# Fitting a nanobody to a MoaD/ThiS family protein

The target, a MoaD/ThiS family protein from Methanomicrobiaceae: MPGLRPSACDDGGDQSMKIHIRAFARFREDFGERTDLTVPDACTLPDALRELTALKGHPETLFDDDGAVKDFVLVMVGGERLAPEDRHARLLAEGDEIVIYPPVSGG

The starting nanobody: QVQLVESGGGLVQPGGRLRLSCAASGFTSPILIAQWYRQSPGTERELVAAIILAFGPTDYGDSVKGRFTISRDNAKTTVYLEMNSLKPEDTATYYCSAHVRLTDYWGRGTQVTVSS

Structure prediction before any mutation:
Amino acid sequence: MPGLRPSACDDGGDQSMKIHIRAFARFREDFGERTDLTVPDACTLPDALRELTALKGHPETLFDDDGAVKDFVLVMVGGERLAPEDRHARLLAEGDEIVIYPPVSGG
Amino acid sequence: QVQLVESGGGLVQPGGRLRLSCAASGFTSPILIAQWYRQSPGTERELVAAIILAFGPTDYGDSVKGRFTISRDNAKTTVYLEMNSLKPEDTATYYCSAHVRLTDYWGRGTQVTVSS
């Protein structure tokens, strides 16, 4: 079925919003400390992170082999931690800030 | 109204130790992440340490890992940087930073000088 998109954000011009990604620690090195993205209104948290990795590389840093955001990554949206089971369906809103942080003991 | 006040800087010999404090006041929203940055003249500001205050995870810049420790008090209004095995290259102004949804607040800094 052409046109079906399982996880990608579609950057349609009139139906977009701005979100902010703040990356800490080793994620800062791979993704930059701060990245602003223009994403579609229906963009989910994983889709926005997929867009980040499309721009900056290193998808294996954030995503496991089945395409989900790695459970050990700390993710906050709007100041609230988002548990792994709540990430898949989390819709973003205009001006949302996503914070990503690697595990402390991930040595 | 919002205020971050660093203290504990000073002159110390190589191999010495210092403990920096950052006292936060006037915040009406929770501080999500506290950080220490440092800057020497002619250089860019660099991350030294960070802590996610609500949950406790920490991280460190590579040049200080294993020597410096960030921590917080139980009330999460004071953040500390314990600095051990200090080297001349640690000489810098150290700034406390508080991240509150999209906005970073900064202290005025405290000077650390490591010199024999």
């Amino acid at each position: 079925m052409p046109g079906l998109r399982p996880s990608a954000c579609d950057d349609g011009g009139d139906q977009s919003m701005k979100i902010h990604i703040r990356a800490f620690a080793r994620f800062r090195e791979d993704f930059g400390e701060r990245t602003d993205l223009t994403v579609p209104d229906a963009c989910t948290l994983p889709d926005a992170l997929r867009e980040l990795t499309a721009l900056k590389g290193h998808p294996e840093t954030l995503f496991d082999d089945d395409g989900a955001v790695k459970d050990f990554v700390l993710v906050m949206v709007g100041g609230e931690r988002l548990a792994p089971e709540d990430r898949h369906a989390r819709l973003l809103a205009e001006g949302d800030e996503i914070v990503i942080y690697p595990p402390v003991s991930g040595g | 109204q919002v205020q971050l006040v660093e203290s504990g800087g000073g002159l110390v010999q190589p191999g010495g130790r210092l403990r920096l404090s950052c006292a936060a006041s006037g915040f009406t929203s929770p501080i999500l992440i506290a950080q220490w940055y440092r800057q020497s003249p002619g250089t860019e500001r660099e991350l030294v340490a960070a802590i996610i205050l609500a949950f406790g995870p920490t991280d460190y810049g590579d040049s200080v890992k294993g020597r410096f420790t960030i921590s917080r008090d139980n009330a999460k209004t004071t953040v500390y940087l314990e600095m051990n095995s200090l080297k001349p290259e640690d000489t810098a102004t150290y700034y406390c930073s508080a991240h509150v949804r999209l906005t970073d607040y900064w202290g005025r800094g405290t000077q650390v000088t490591v010199s024999s």

The site spans target strands bearing Arg22, Leu74, Glu97 and Tyr101, with neighbouring loops at Phe24 and Arg81. All three of the nanobody's binding loops, CDR1 to CDR3, reach it. Numbering is sequential along each chain rather than by an antibody scheme.

Every structure and binding effect here is a model prediction, not an experimental finding. Each step edits the baseline, the best binder so far.

## CDR3 and the charged patch

Is F55Y+R101K+D104R predicted to weaken or strengthen association with the target? It weakens it greatly, leaving no reliable pose. Binder Asp104 forms salt bridges with target Arg22 and Arg34, so an arginine there plausibly turns attraction into repulsion, though the edits are not tested separately.

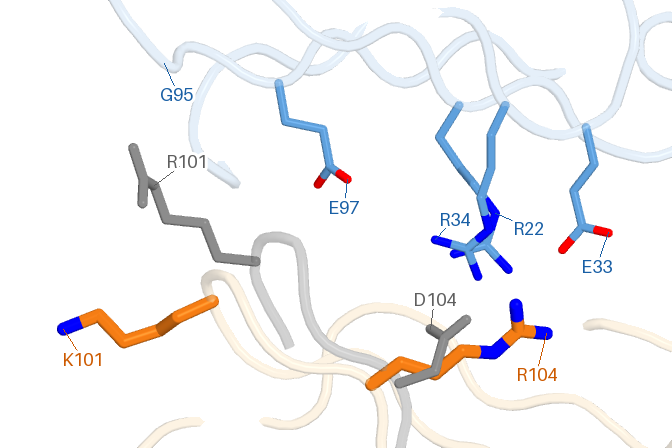
D104R and R101K on the baseline pose near target Arg22, Arg34 and Glu97, with old side chains gray, new ones orange and target residues blue. Throughout, dashed lines are the polar contacts of just the one model drawn; the text goes by what most predictions agree on, which may be fewer bonds.

Does L102N leave predicted affinity intact? Yes, it is about the same, and the baseline stays. Binder Leu102 packs against target His20 and Glu97, with a backbone hydrogen bond to the latter. Asparagine instead bonds to the target's Gly95 backbone, apparently an even trade.

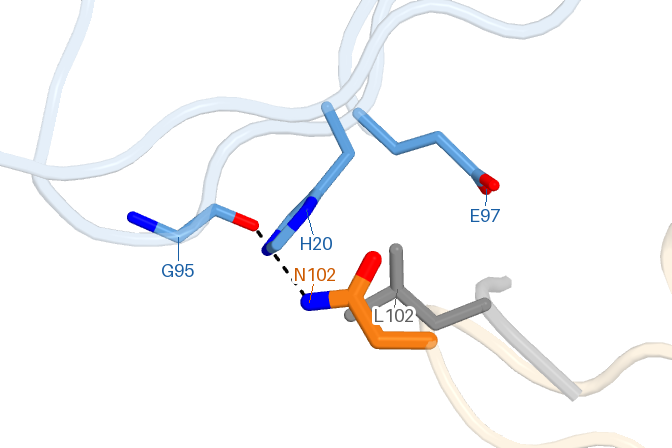
L102N beside target His20, Gly95 and Glu97.

## Around target Phe24 and Tyr101

Is T58I expected to outperform the baseline at binding? Yes, and it becomes the baseline. In CDR2, Thr58's backbone hydrogen bond to target Tyr101 gives way to Ile58 packing against target Phe24 and Tyr101, while binder Pro57 leaves Tyr101. A nonpolar side chain probably suits these rings in this pose.

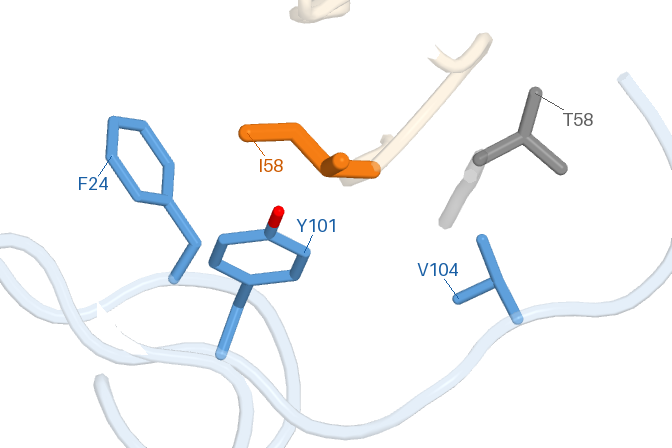
T58I beside target Phe24, Tyr101 and Val104.

Does L32S+I58T+V100T weaken or strengthen the modelled association? It weakens it sharply, and no dependable pose emerges. Binder Leu32 rests on target Gly79, Ile58 covers the aromatic rings, and Val100 has no consistent partner. Making them all polar may cost packing, including the previous step's gain.

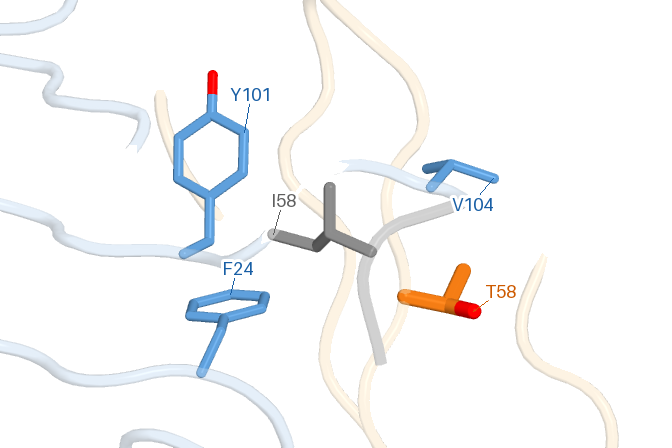
I58T near target Phe24, Tyr101 and Val104.

Does predicted affinity survive A50G+F55W+G56Q? No, it drops steeply, with the placement left uncertain. Glycine removes the methyl that binder Ala50 sets against target Phe24, and tryptophan enlarges the ring lying on target Arg81. Binder Gly56 lacks a steady contact, but replacing it could restrict the loop.

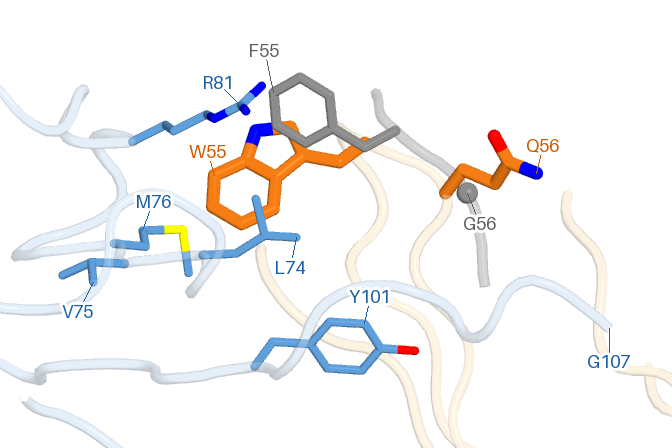
F55W and G56Q near target Leu74, Met76, Arg81 and Tyr101.

Should Q35Y+D59Q+L102K outperform the baseline? No, it is predicted to bind far worse and has no trustworthy pose. Binder Gln35 hydrogen-bonds to target Arg22, Asp59 pairs with target Arg28, and Leu102 touches target Glu97. Neutralizing Asp59 forfeits a salt bridge, one of several possible causes.

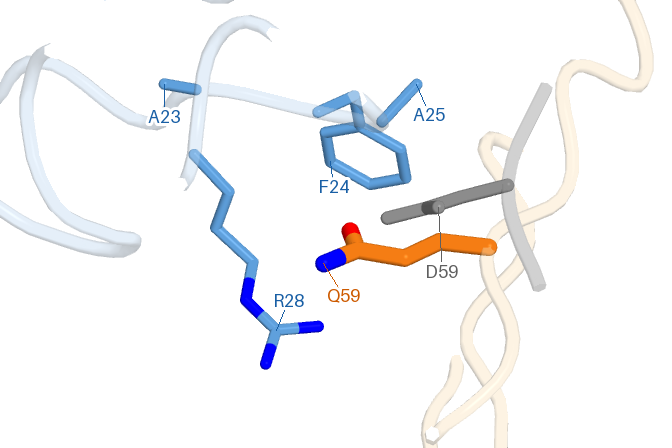
D59Q near target Phe24, Ala25 and Arg28.

Is association predicted to weaken or strengthen with P57Q+I58V+D104Y? It weakens greatly, and the model finds no convincing arrangement. Binder Pro57 loses its rigid ring beside target Gly107, and Ile58 shortens beside the target aromatics. Tyrosine cannot reproduce binder Asp104's salt bridge to target Arg22, again suggesting that this charge matters.

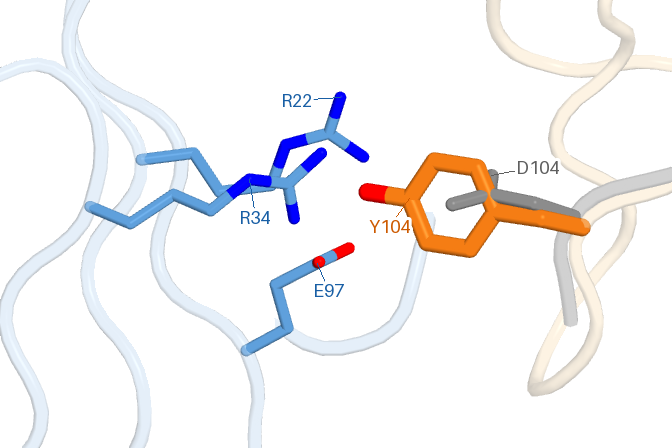
D104Y on the baseline pose near target Arg22, Arg34 and Glu97.

## The loops at target Gly95 and Gly107

Does L102N, now alongside Ile58, leave predicted affinity intact? Yes, it changes little, and the baseline stays. Asparagine keeps leucine's contact with target Glu97 and bonds to the target's Gly95 backbone. Binder Ile58's aromatic packing and Asp104's salt bridge disappear while contacts form elsewhere, so neither seems indispensable.

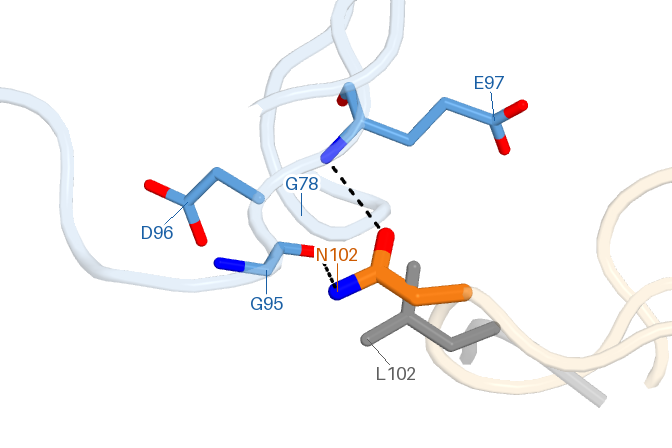
L102N beside target Gly95, Asp96 and Glu97.

Is P57K predicted to outperform the baseline? Yes, by a wide margin, and it is carried forward. Where proline touches target Gly107, lysine packs against target Leu74 and Tyr101. Binder Tyr37 gains hydrogen bonds to target Arg22 and Arg34, while Ile58 leaves the aromatics. No salt bridge appears for the lysine, so its long carbon chain or a freer backbone may explain the gain.

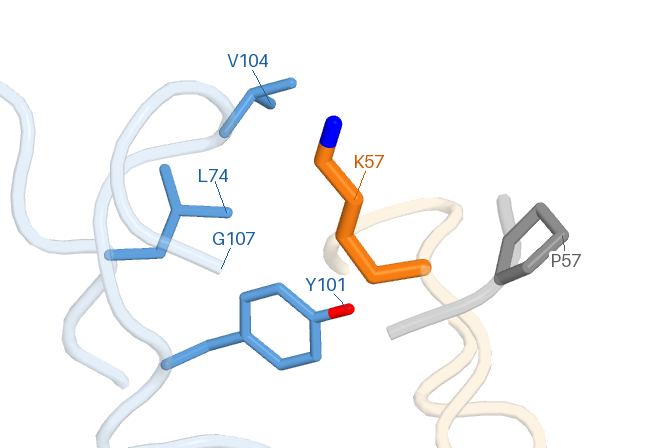
P57K beside target Leu74, Tyr101, Val104 and Gly107.

## The target surface from Leu74 to Arg87

Does F55Y+R101M+L102F weaken or strengthen the computed association? It strengthens it, giving a new baseline with a shifted pose. Binder Tyr55 retains part of phenylalanine's packing and adds hydrogen bonds to target Arg87 and the Val75 and Leu82 backbones. Binder Arg101 and Leu102 only graze the target, whereas Met101 packs on target Gly78 and Glu97, and Phe102 on target His20 and Glu97. The credit cannot be divided. F55Y also appears in the first step, so a poor combination need not condemn each edit.

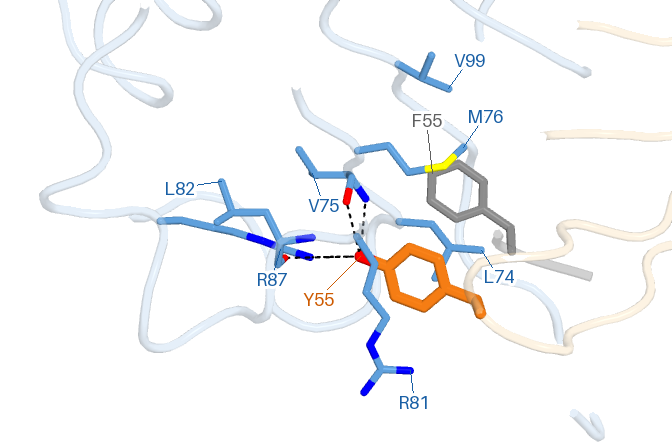
F55Y among target Leu74, Val75, Arg81, Leu82 and Arg87.

Does Y55T leave predicted affinity intact? No, it falls a long way. Threonine keeps a hydroxyl but makes no lasting target contact, and binder Ala54 loses target Met76. Tyrosine's ring probably both fills the space and carries the hydroxyl within reach of its partners.

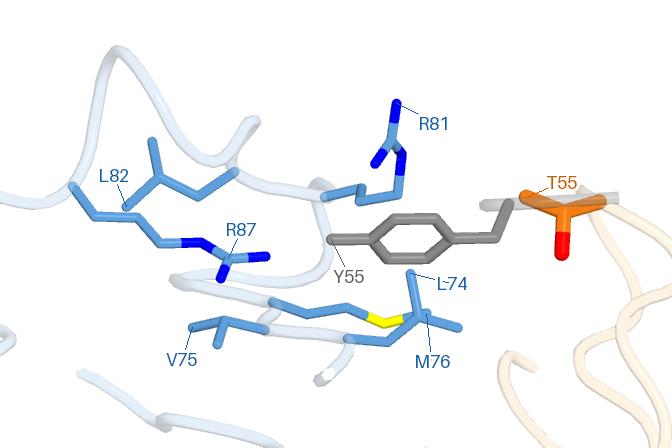
Y55T near target Leu74, Val75, Arg81 and Arg87.

Does A50V+I52W+F102H beat the baseline in predicted binding? No, it falls far short. Binder Val50 still touches target Tyr101, Trp52 extends isoleucine's contacts to target Met76 and Arg81, and His102 stays against target His20 and Glu97. However, binder Ile33 and Ala54 lose Met76, and Tyr55 loses target Leu74. The bulky tryptophan may be displacing its neighbours.

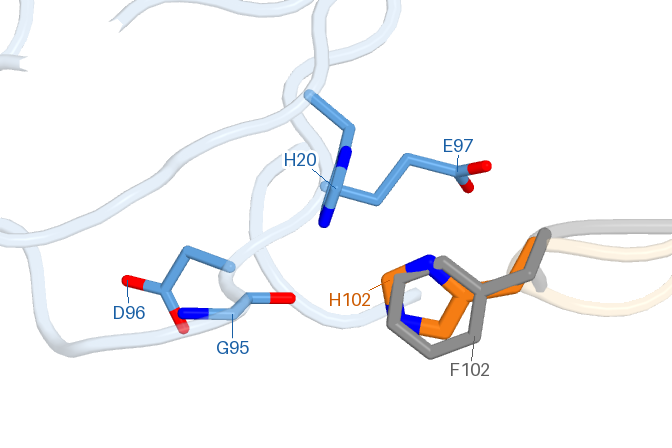
F102H beside target His20, Gly95 and Glu97.

Is Y55F+H99R+F102Y expected to weaken or strengthen association? It weakens it severely, and the pose moves. Binder Phe55 packs broadly but lacks tyrosine's hydrogen bonds. Binder His99 bonds to target Arg22 and Glu97; arginine pairs with Glu97 but approaches the like-charged target Arg34. Binder Tyr102 leaves target His20 for Asp96. Any of these could contribute.

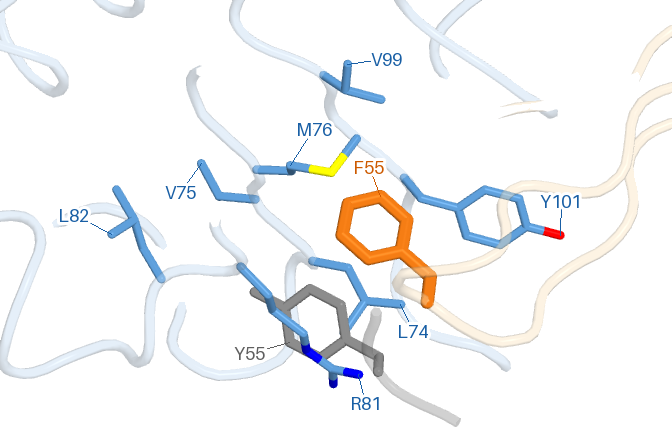
Y55F among target Leu74, Val75, Met76 and Arg81.

Does predicted affinity hold up under A54F+Y55R+K57R? No, it drops heavily, with no credible pose. Binder Ala54 grows bulky against target Met76, and Lys57, lying along target Leu74, gains a broader tip. Replacing binder Tyr55 with arginine could also bring repulsion from target Arg81 and Arg87.

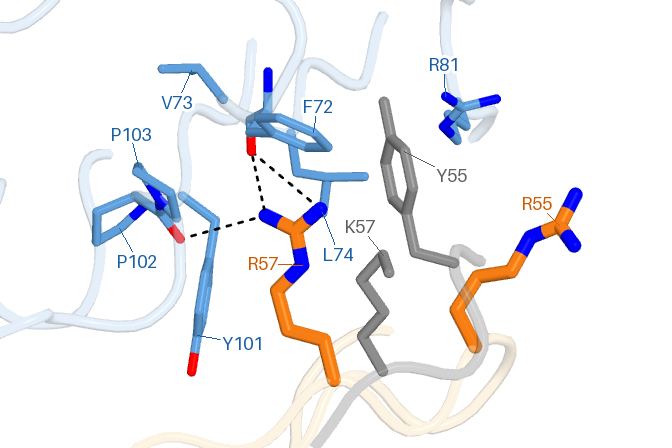
Y55R and K57R near target Leu74, Arg81 and Tyr101.

## CDR1 and CDR2 at the aromatic patch

Is I33Y predicted to outperform the baseline? No, it underperforms badly. Ile33 in CDR1 touches target Phe24 and Met76. Tyrosine keeps Phe24 and bonds to target Arg34, but loses Met76, and the pose shifts, taking binder Ile52 off target Leu74. The larger ring seems to fit only by disturbing the surrounding packing.

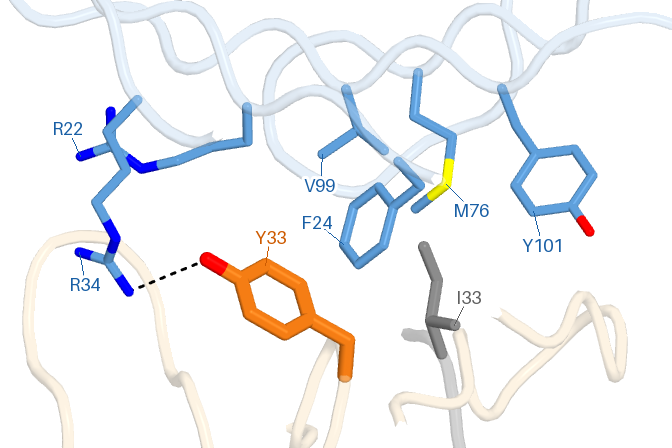
I33Y near target Phe24, Arg34 and Met76.

Does A50S+I58K+D59N weaken or strengthen the predicted association? It weakens it greatly, leaving the pose unresolved. Binder Ala50 packs on target Tyr101, Asp59 hydrogen-bonds to it, and Ile58 just brushes target Val104. Added polarity at Ala50 or a more positive CDR2 may be responsible, but the contacts cannot settle this.

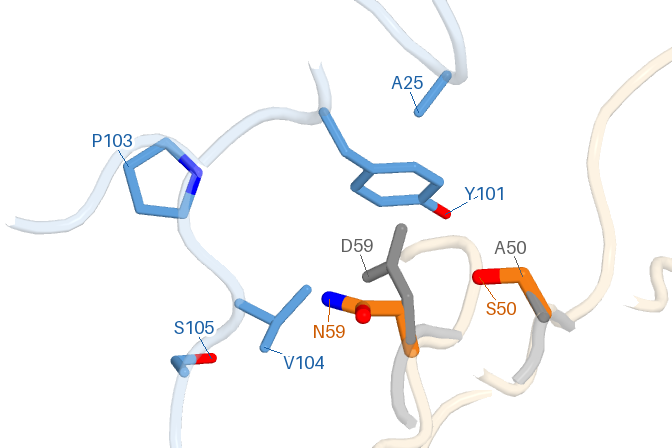
D59N and A50S on the baseline pose near target Ala25, Tyr101 and Val104.

## The whole interface

The best design carries F55Y+P57K+T58I+R101M+L102F and is predicted to bind far better than the start, with a confidently modelled interface.

Its sequence: QVQLVESGGGLVQPGGRLRLSCAASGFTSPILIAQWYRQSPGTERELVAAIILAYGKIDYGDSVKGRFTISRDNAKTTVYLEMNSLKPEDTATYYCSAHVMFTDYWGRGTQVTVSS

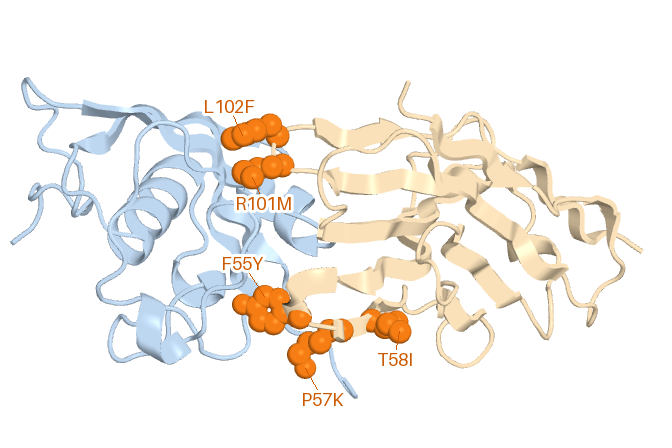
The final complex, with the target pale blue, the binder pale orange and side chains that differ from the start as orange spheres.

The predictions favor compact nonpolar side chains over target Phe24, Leu74, Met76 and Tyr101, supplied by binder Ile33, Ala50, Ile52 and Ala54. They favor tyrosine at binder position 55, reaching target Arg87 and the nearby backbone, and lysine at 57, lying along target Leu74. Isoleucine at 58 helps when introduced, although it ends up scarcely touching the target.

In CDR3, the preferred design sets Asp104 against target Arg22 and Arg34, uses His99 to link target Arg22 and Glu97, and packs Met101 and Phe102 against Glu97. Position 102 also tolerates asparagine in earlier baselines.

The clearest edits to avoid, each tested alone, are shrinking binder Tyr55 to threonine and enlarging Ile33 to tyrosine. Combined edits also suggest avoiding extra bulk at binder positions 52 and 54, loss of the acids at 59 and 104, and positive charges facing the target's arginines.